Researcher: The target is the endoribonuclease YbeY from Eubacteriales: MRIDCVDENGRLQEAAFTKILEAASEVFRQEFDLPAEEEERLEVSLTITDEETIRQINREYRDIDRVTDVLSFPQYESAEAVAEELKSLDEEISVLLGDVVICYKRACEQAMEYGNTEERELTYLFVHSMMHLLGYDHMEEEEKKVMRLHEENVMSAVDLRRE
The starting design is a 67-residue minibinder: QSPIFVILGLQRVLAANPNRDGMEFTFPALSERVRRRIRILAHRYGLEASFEDDEDGNTIVRFSARR

Modelled complex:
Amino acid sequence: MRIDCVDENGRLQEAAFTKILEAASEVFRQEFDLPAEEEERLEVSLTITDEETIRQINREYRDIDRVTDVLSFPQYESAEAVAEELKSLDEEISVLLGDVVICYKRACEQAMEYGNTEERELTYLFVHSMMHLLGYDHMEEEEKKVMRLHEENVMSAVDLRRE
Amino acid sequence: QSPIFVILGLQRVLAANPNRDGMEFTFPALSERVRRRIRILAHRYGLEASFEDDEDGNTIVRFSARR
């Protein structure tokens, strides 16, 4: 699927963005029951930003005046709702799934804490956010398990992929 | 500031207001990338977005019902 990426501070390495693109394609294959040619009609907005900006967004839209690692703003309730919208539109029209906002510095700090590369941590936060855009939630323990399974399936697929 | 504030702000207003035809908003200069994003958002709500630059370099965004 397409990613409209804004790297506000020029911190995102090309290799990390390439892995994020691979993860987005895997999310499409895993979460959507659509023909492969429809993948290019799905779009997600990705903003890579700093601590001050994400704190302001978190305060404005979540009433939490605190830096966080990622925020997600879905447009649809589920992958099924996205697919239904896509079928109702002219074939040249794309569907925007929503917005993903990642704090680059928090992602790097978490990568260090978990012993992961920055590339892997950024990709994980993107995949995590993609699951939120598709209606998964982790308010309850059972929902958390389901969401984690979907996340790990995507992450495993991109980690096993050569080149 | 970050263009994300424009997008999220417009999304919240459009979602909250059923009478969207004729709504107008003024922002600091908007890039073509941001204008494209606003058009996509407008389309979701059955609207067309138009853009006008004022003499101070601001962008006026106007929503109208799609025919």
């Amino acid at each position: 699927m397409r990613i409209d990426c804004v790297d506000e501070n020029g911190r995102l390495q090309e290799a990390a963005f390439t892995k994020i693109l691979e993860a987005a394609s895997e999310v499409f294959r895993q979460e959507f029951d659509l023909p492969a040619e429809e993948e290019e009609r799905l779009e997600v907005s990705l903003t890579i930003t700093d601590e001050e900006t994400i704190r302001q967004i978190n305060r404005e839209y979540r009433d939490i005046d605190r830096v966080t690692d990622v925020l997600s703003f879905p447009q649809y309730e589920s992958a099924e709702a996205v697919a239904e919208e896509l079928k109702s539109l002219d074939e040249e029209i794309s569907v925007l799934l929503g917005d993903v906002v990642i704090c680059y510095k928090r992602a790097c700090e978490q990568a260090m804490e978990y012993g992961n590369t920055e590339e892997r941590e950024l990709t994980y936060l993107f995949v995590h956010s993609m699951m939120h855009l598709l209606g998964y939630d982790h308010m309850e323990e059972e929902e958390k398990k389901v969401m984690r399974l979907h996340e790990e399936n995507v992450m495993s697929a991109v980690d096993l992929r050569r080149e | 500031q970050s263009p994300i504030f424009v997008i999220l702000g417009l999304q919240r207003v459009l979602a909250a207001n059923p009478n969207r035809d004729g709504m107008e908003f003024t922002f600091p200069a908007l890039s073509e990338r941001v204008r494209r994003r606003i058009r996509i958002l407008a389309h979701r709500y059955g609207l067309e977005a138009s853009f006008e630059d004022d003499e101070d370099g601001n962008t006026i965004v106007r929503f109208s019902a799609r025919r």
Where does it sit?

Modeller: Its first two helices lie across the target's strands, the helix bearing target Ile57 and Tyr61, and nearby loops. The site mixes acidic side chains with hydrophobic patches. All structures and binding outcomes here are computed, not measured. Each mutant is compared with the template, the best design so far.

Researcher: Say whether Ile4→Tyr, Gln11→Phe and Arg44→Glu together raise binding.

Modeller: They don't; predicted binding falls sharply. In the template, Ile4 rests against target Asp99 and Val101, while binder Gln11 and Arg44 hydrogen-bond to target Gln75. The mutant cannot be placed reliably, so its contacts are unknown and no single replacement can be blamed.

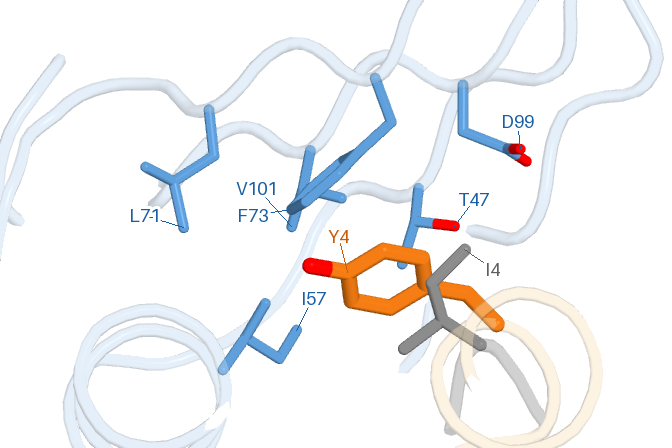
Ile4→Tyr, overlaid on the template's pose near target Asp99 and Val101, with the old side chain gray, the new one orange and target residues blue. Throughout, dashed lines are the polar contacts of just the one model drawn; the text counts only contacts that most of the models share.

Researcher: How would binding shift with Ile7→Met, Arg37→Trp and Ile40→Met?

Modeller: It would probably strengthen, and this becomes the template. In helix 2, Trp37 gives up arginine's salt bridge to target Asp99 but covers target Asp4, Val6 and Ser45, hydrogen-bonding to Asp4. Binder Met40 settles against target Glu43, Ser94 and Leu96, where isoleucine hardly reached. Position 7 in helix 1 stays peripheral. Fuller packing may explain the gain, though the replacements share the credit.

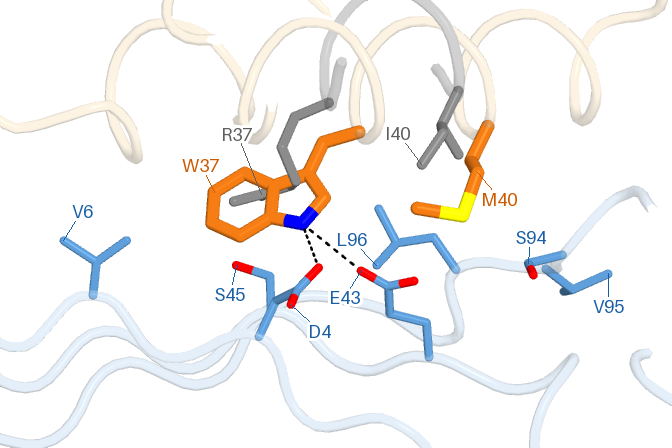
Arg37→Trp and Ile40→Met beside target Asp4, Val6, Glu43 and Leu96.

Researcher: True or false: Arg44→Gln would outperform the template.

Modeller: False, it is predicted to underperform. Arg44, in helix 2, hydrogen-bonds to the backbone of target Gln75 and leans on Tyr76. Glutamine bonds instead to target Tyr76 and the Leu96 backbone. Those bonds apparently cannot make up for arginine's reach or charge.

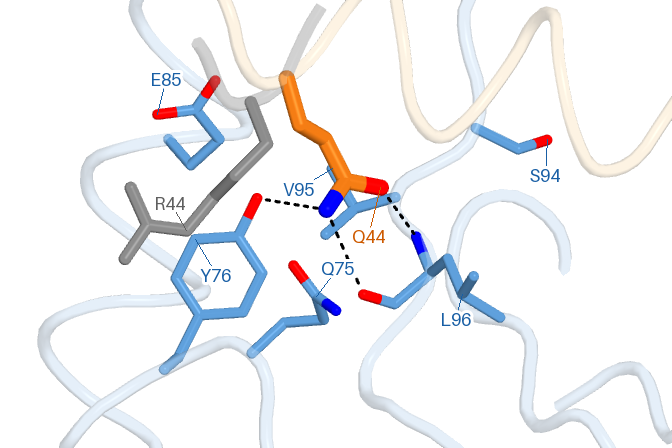
Arg44→Gln near target Gln75, Tyr76 and Leu96.

Researcher: Tell me plainly whether Leu8→Met helps or harms.

Modeller: It harms predicted binding greatly. Both side chains reach from helix 1 to target Tyr61 and Phe73. Elsewhere, binder Trp37 loses target Asp4 and Val6, although binder Arg33 gains a bond to that aspartate's backbone. The longer, flexible methionine may seat the binder differently.

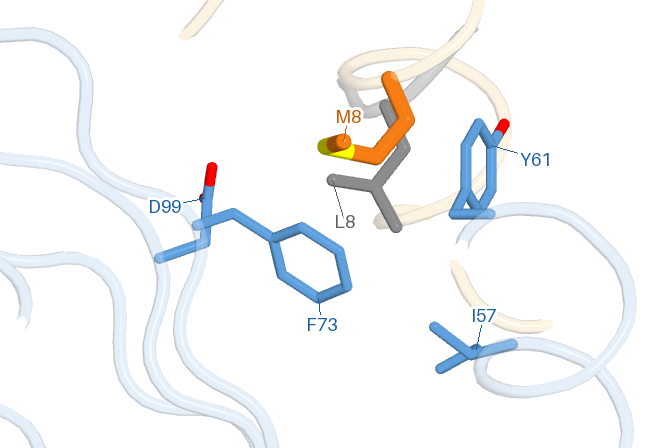
Leu8→Met beside target Tyr61 and Phe73.

Researcher: Say whether Phe5→Leu raises binding.

Modeller: It doesn't; it lowers modelled binding. The helix 1 ring spans target Thr53, Gln56 and Ile57, whereas leucine misses Thr53. Binder Ile4 picks up target Thr47, but the ring's broader coverage seems more valuable.

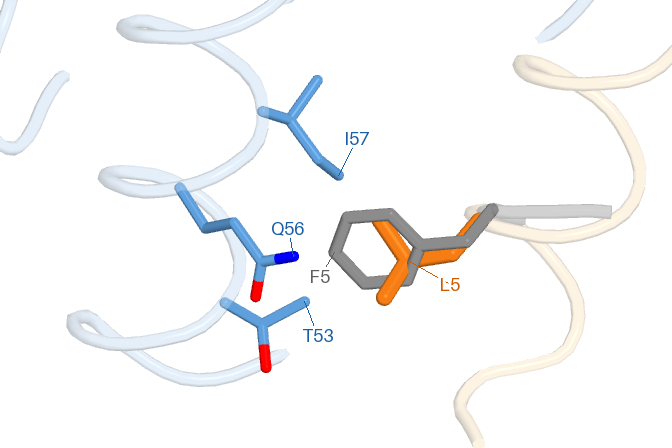
Phe5→Leu beside target Thr53, Gln56 and Ile57.

Researcher: How would binding shift with Ser2→Lys?

Modeller: It would probably strengthen, so Lys2 joins the template. Serine, in the binder's opening loop, hydrogen-bonds to target Glu8. Lysine lies along that glutamate, forms a salt bridge with it and hydrogen-bonds to target Thr53. Length and positive charge plausibly suit this acidic edge. Binder Arg33 also gains a bond to the backbone of target Cys5.

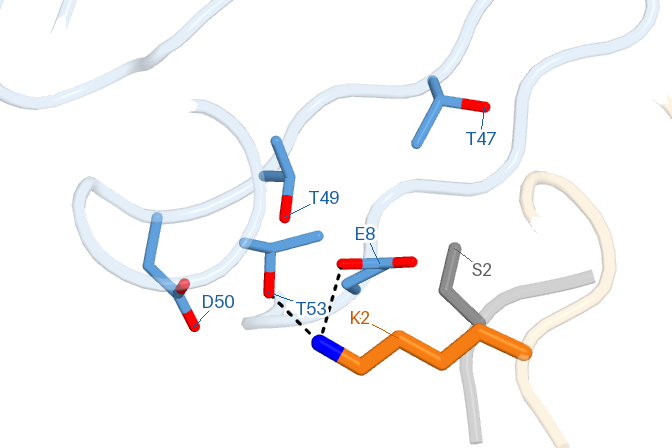
Ser2→Lys near target Glu8 and Thr53.

Researcher: True or false: Phe5→Tyr would outperform the template.

Modeller: False, the two are predicted to tie, and Phe5 stays. Tyrosine still covers target Thr53 and Ile57, and now hydrogen-bonds to Gln56. That bond may only repay the cost of taking the hydroxyl away from water.

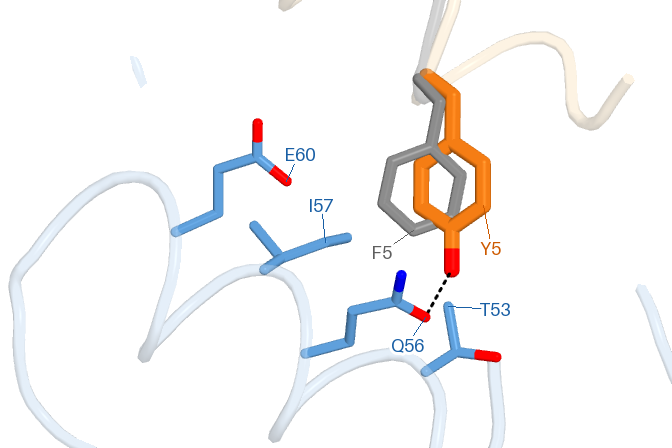
Phe5→Tyr beside target Thr53, Gln56 and Ile57.

Researcher: Tell me plainly whether Tyr45→Phe helps or harms.

Modeller: Neither, really, by prediction, so Tyr45 remains. This helix 2 residue only grazes target Gln75, and phenylalanine makes no lasting contact. The hydroxyl seems to contribute little in this template.

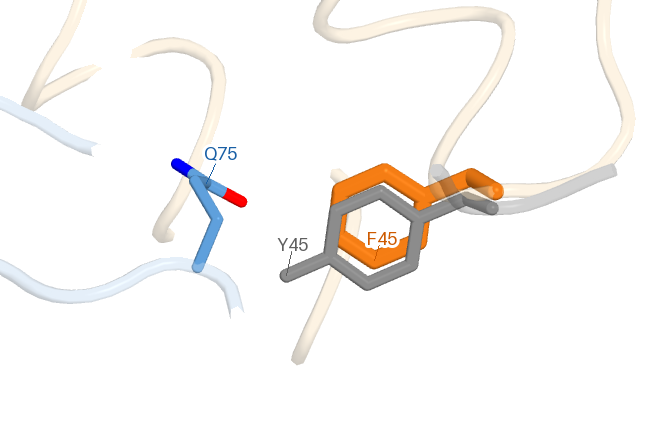
Tyr45→Phe near target Gln75.

Researcher: Say whether Arg44→Leu raises binding.

Modeller: It doesn't; computed binding drops steeply. Leucine touches target Gln75 and Tyr76, but its side chain cannot donate arginine's hydrogen bond to the Gln75 backbone. Binder Trp37 also loses a bond to target Glu43. Packing alone appears insufficient at this target loop.

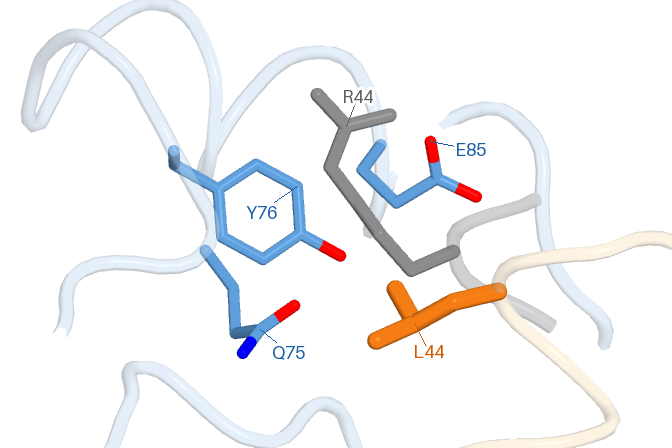
Arg44→Leu near target Gln75, Tyr76 and Glu85.

Researcher: How would binding shift with Leu41→Phe?

Modeller: It would likely weaken. Leu41 in helix 2 just brushes target Gln75, and the ring adds only a faint contact with target Leu96. Binder Trp37 loses its bond to target Asp4, so the bulk may disturb that neighbour, but the local contacts explain little.

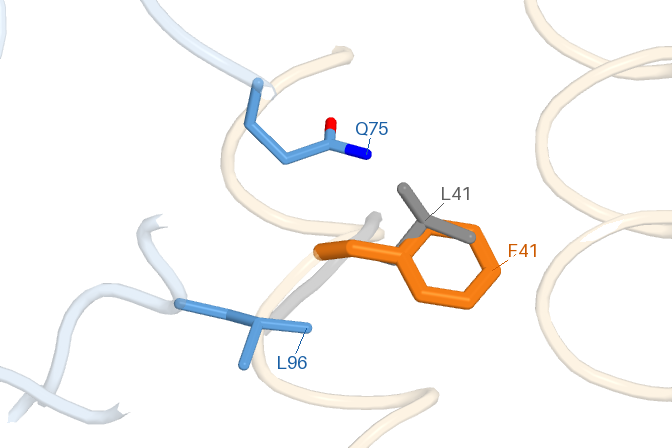
Leu41→Phe near target Gln75 and Leu96.

Researcher: True or false: Arg12→Lys would outperform the template.

Modeller: False, a tie is expected, and Arg12 stays. From helix 1, arginine bonds to the backbone of target Glu60 and rests on Tyr61. Lysine keeps only a glancing touch on Tyr61, suggesting those contacts are dispensable.

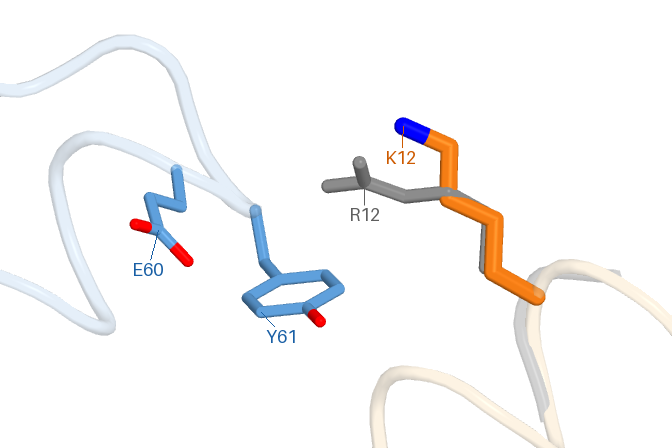
Arg12→Lys beside target Glu60 and Tyr61.

Researcher: Tell me plainly whether Lys2→Arg helps or harms.

Modeller: Neither; predicted binding is level, and the template keeps lysine. Arginine preserves the salt bridge to target Glu8 and the hydrogen bond to Thr53, so either long, positive side chain seems to serve.

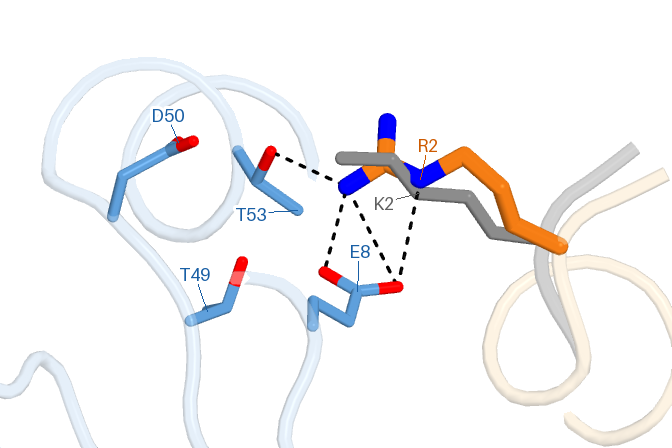
Lys2→Arg near target Glu8 and Thr53.

Researcher: Say whether Met40→Val raises binding.

Modeller: It doesn't; predicted binding is far weaker. Valine still meets target Glu43, Ser94 and Leu96 but loses Val95, and binder Arg33 lets go of target Asp4 and Cys5. New salt bridges elsewhere don't compensate. Short, beta-branched valine may fill this space poorly, and it generally suits helices less well.

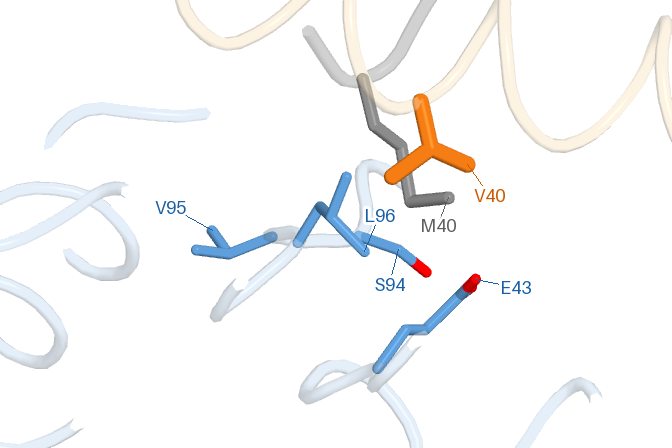
Met40→Val beside target Glu43, Ser94, Val95 and Leu96.

Researcher: How would binding shift with Gln11→Thr?

Modeller: It would probably strengthen, and Thr11 enters the template. Glutamine in helix 1 hydrogen-bonds to target Gln75 and Asp99. Threonine keeps only the Gln75 bond, but binder Tyr45 now bonds to that residue too. Perhaps the shorter side chain lets these groups fit together better.

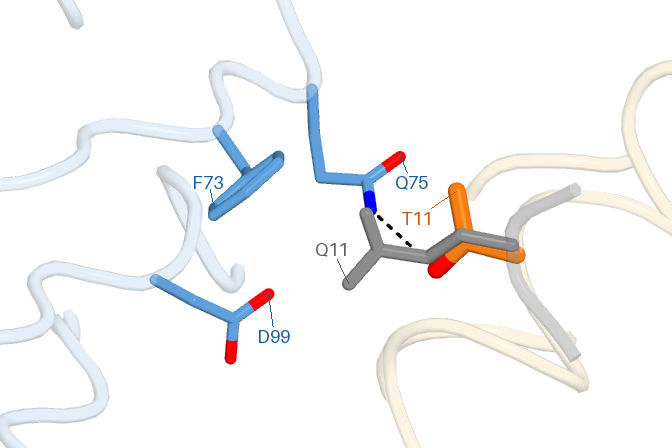
Gln11→Thr near target Phe73, Gln75 and Asp99.

Researcher: True or false: Arg33→Leu would outperform the template.

Modeller: False, it is expected to underperform. Arg33 in helix 2 lies over target Asp4 and Val6, with a salt bridge to Asp4 and a hydrogen bond to the Cys5 backbone. Leucine retains only the packing against Asp4, so this strand appears to reward a long, charged partner.

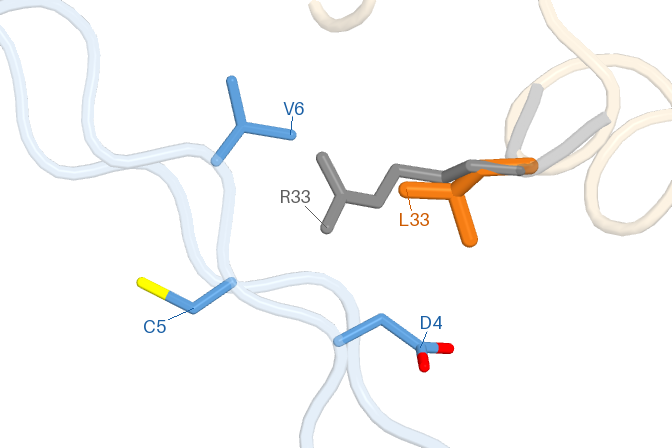
Arg33→Leu beside target Asp4, Cys5 and Val6.

Researcher: Tell me plainly whether Arg44→Leu helps or harms with Thr11 present.

Modeller: It again harms predicted binding severely. Leucine touches target Gln75 and Tyr76 without the backbone bond, and binder Thr11 and Tyr45 also lose their bonds to Gln75. Arginine may hold that target residue in position for them.

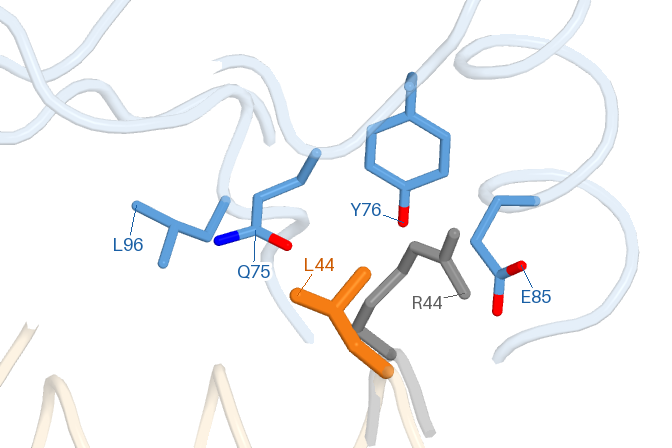
Arg44→Leu near target Gln75, Tyr76 and Leu96.

Researcher: Say whether Leu8→Ile raises binding.

Modeller: It doesn't; modelled binding falls a long way. Isoleucine still meets target Tyr61 and Phe73, yet binder Phe5, Gly9 and Tyr45 lose contacts with target Thr53, Tyr61 and Gln75, respectively. As with methionine, a different shape seems to unsettle the wider interface despite similar hydrophobicity.

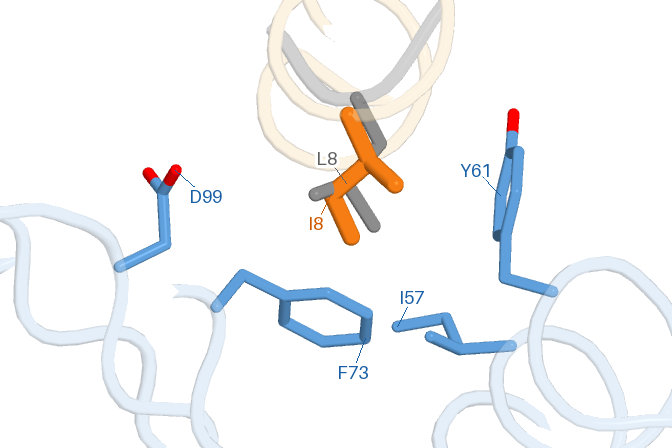
Leu8→Ile beside target Tyr61 and Phe73.

Researcher: How would binding shift with Lys2→Ser, Met7→Val and Met40→Arg?

Modeller: It would likely weaken greatly. Binder Ser2 hydrogen-bonds to target Glu8 but forfeits the salt bridge and the bond to target Thr53. Binder Val7 stays marginal. Binder Arg40 pairs with target Glu43 and still touches Ser94 and Leu96, while binder Ile4 and Arg33 lose packing. Undoing the earlier lysine gain probably contributes, but the effects cannot be separated.

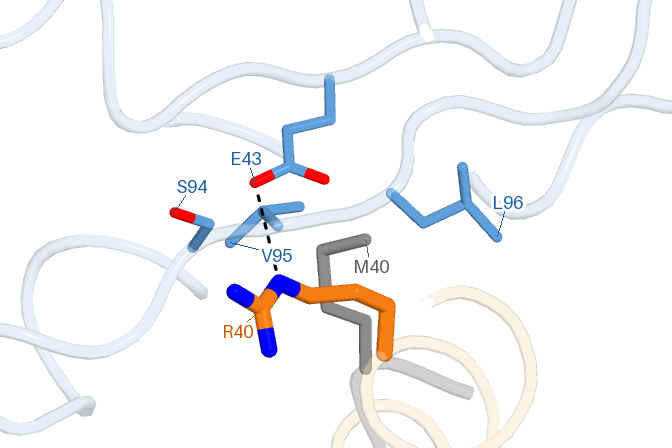
Met40→Arg beside target Glu43, Ser94 and Leu96.

Researcher: Which design comes out best overall?

Modeller: The one carrying Ser2→Lys, Ile7→Met, Gln11→Thr, Arg37→Trp and Ile40→Met. It has a confidently modelled interface and is predicted to bind far better than the start: QKPIFVMLGLTRVLAANPNRDGMEFTFPALSERVRRWIRMLAHRYGLEASFEDDEDGNTIVRFSARR

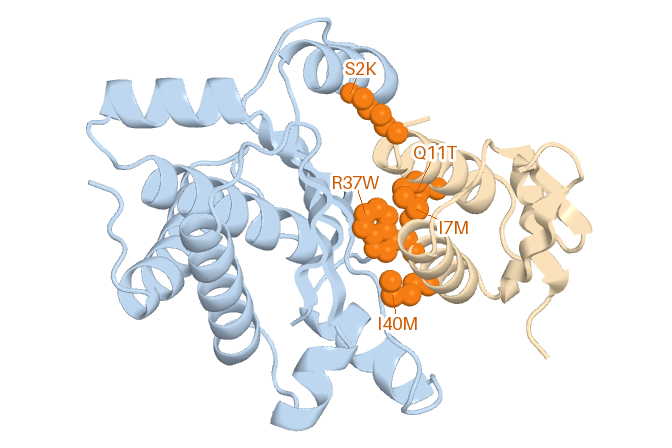
The final complex, with the target pale blue, the binder pale orange and side chains that differ from the start as orange spheres.

Researcher: What does this target want from a binder?

Modeller: The predictions favor lysine or arginine at binder position 2, facing target Glu8. Along helix 1, they favor an aromatic ring at 5, leucine at 8 against target Tyr61 and Phe73, and threonine over glutamine at 11. Along helix 2, they favor arginine at 33 for target Asp4 and at 44 for the backbone of target Gln75. Binder Trp37 and Met40 supply broad packing, though their gain comes jointly with Met7. Positions 12 and 45 tolerate conservative replacements, but 45 is tested only before its hydrogen bond appears.

They argue against reshaping binder Leu8, shrinking Phe5 or Met40, enlarging Leu41, and giving up Arg33 or Arg44. An extra hydrogen bond or salt bridge does not by itself raise predicted binding, so judge each replacement by how the whole interface fits around it.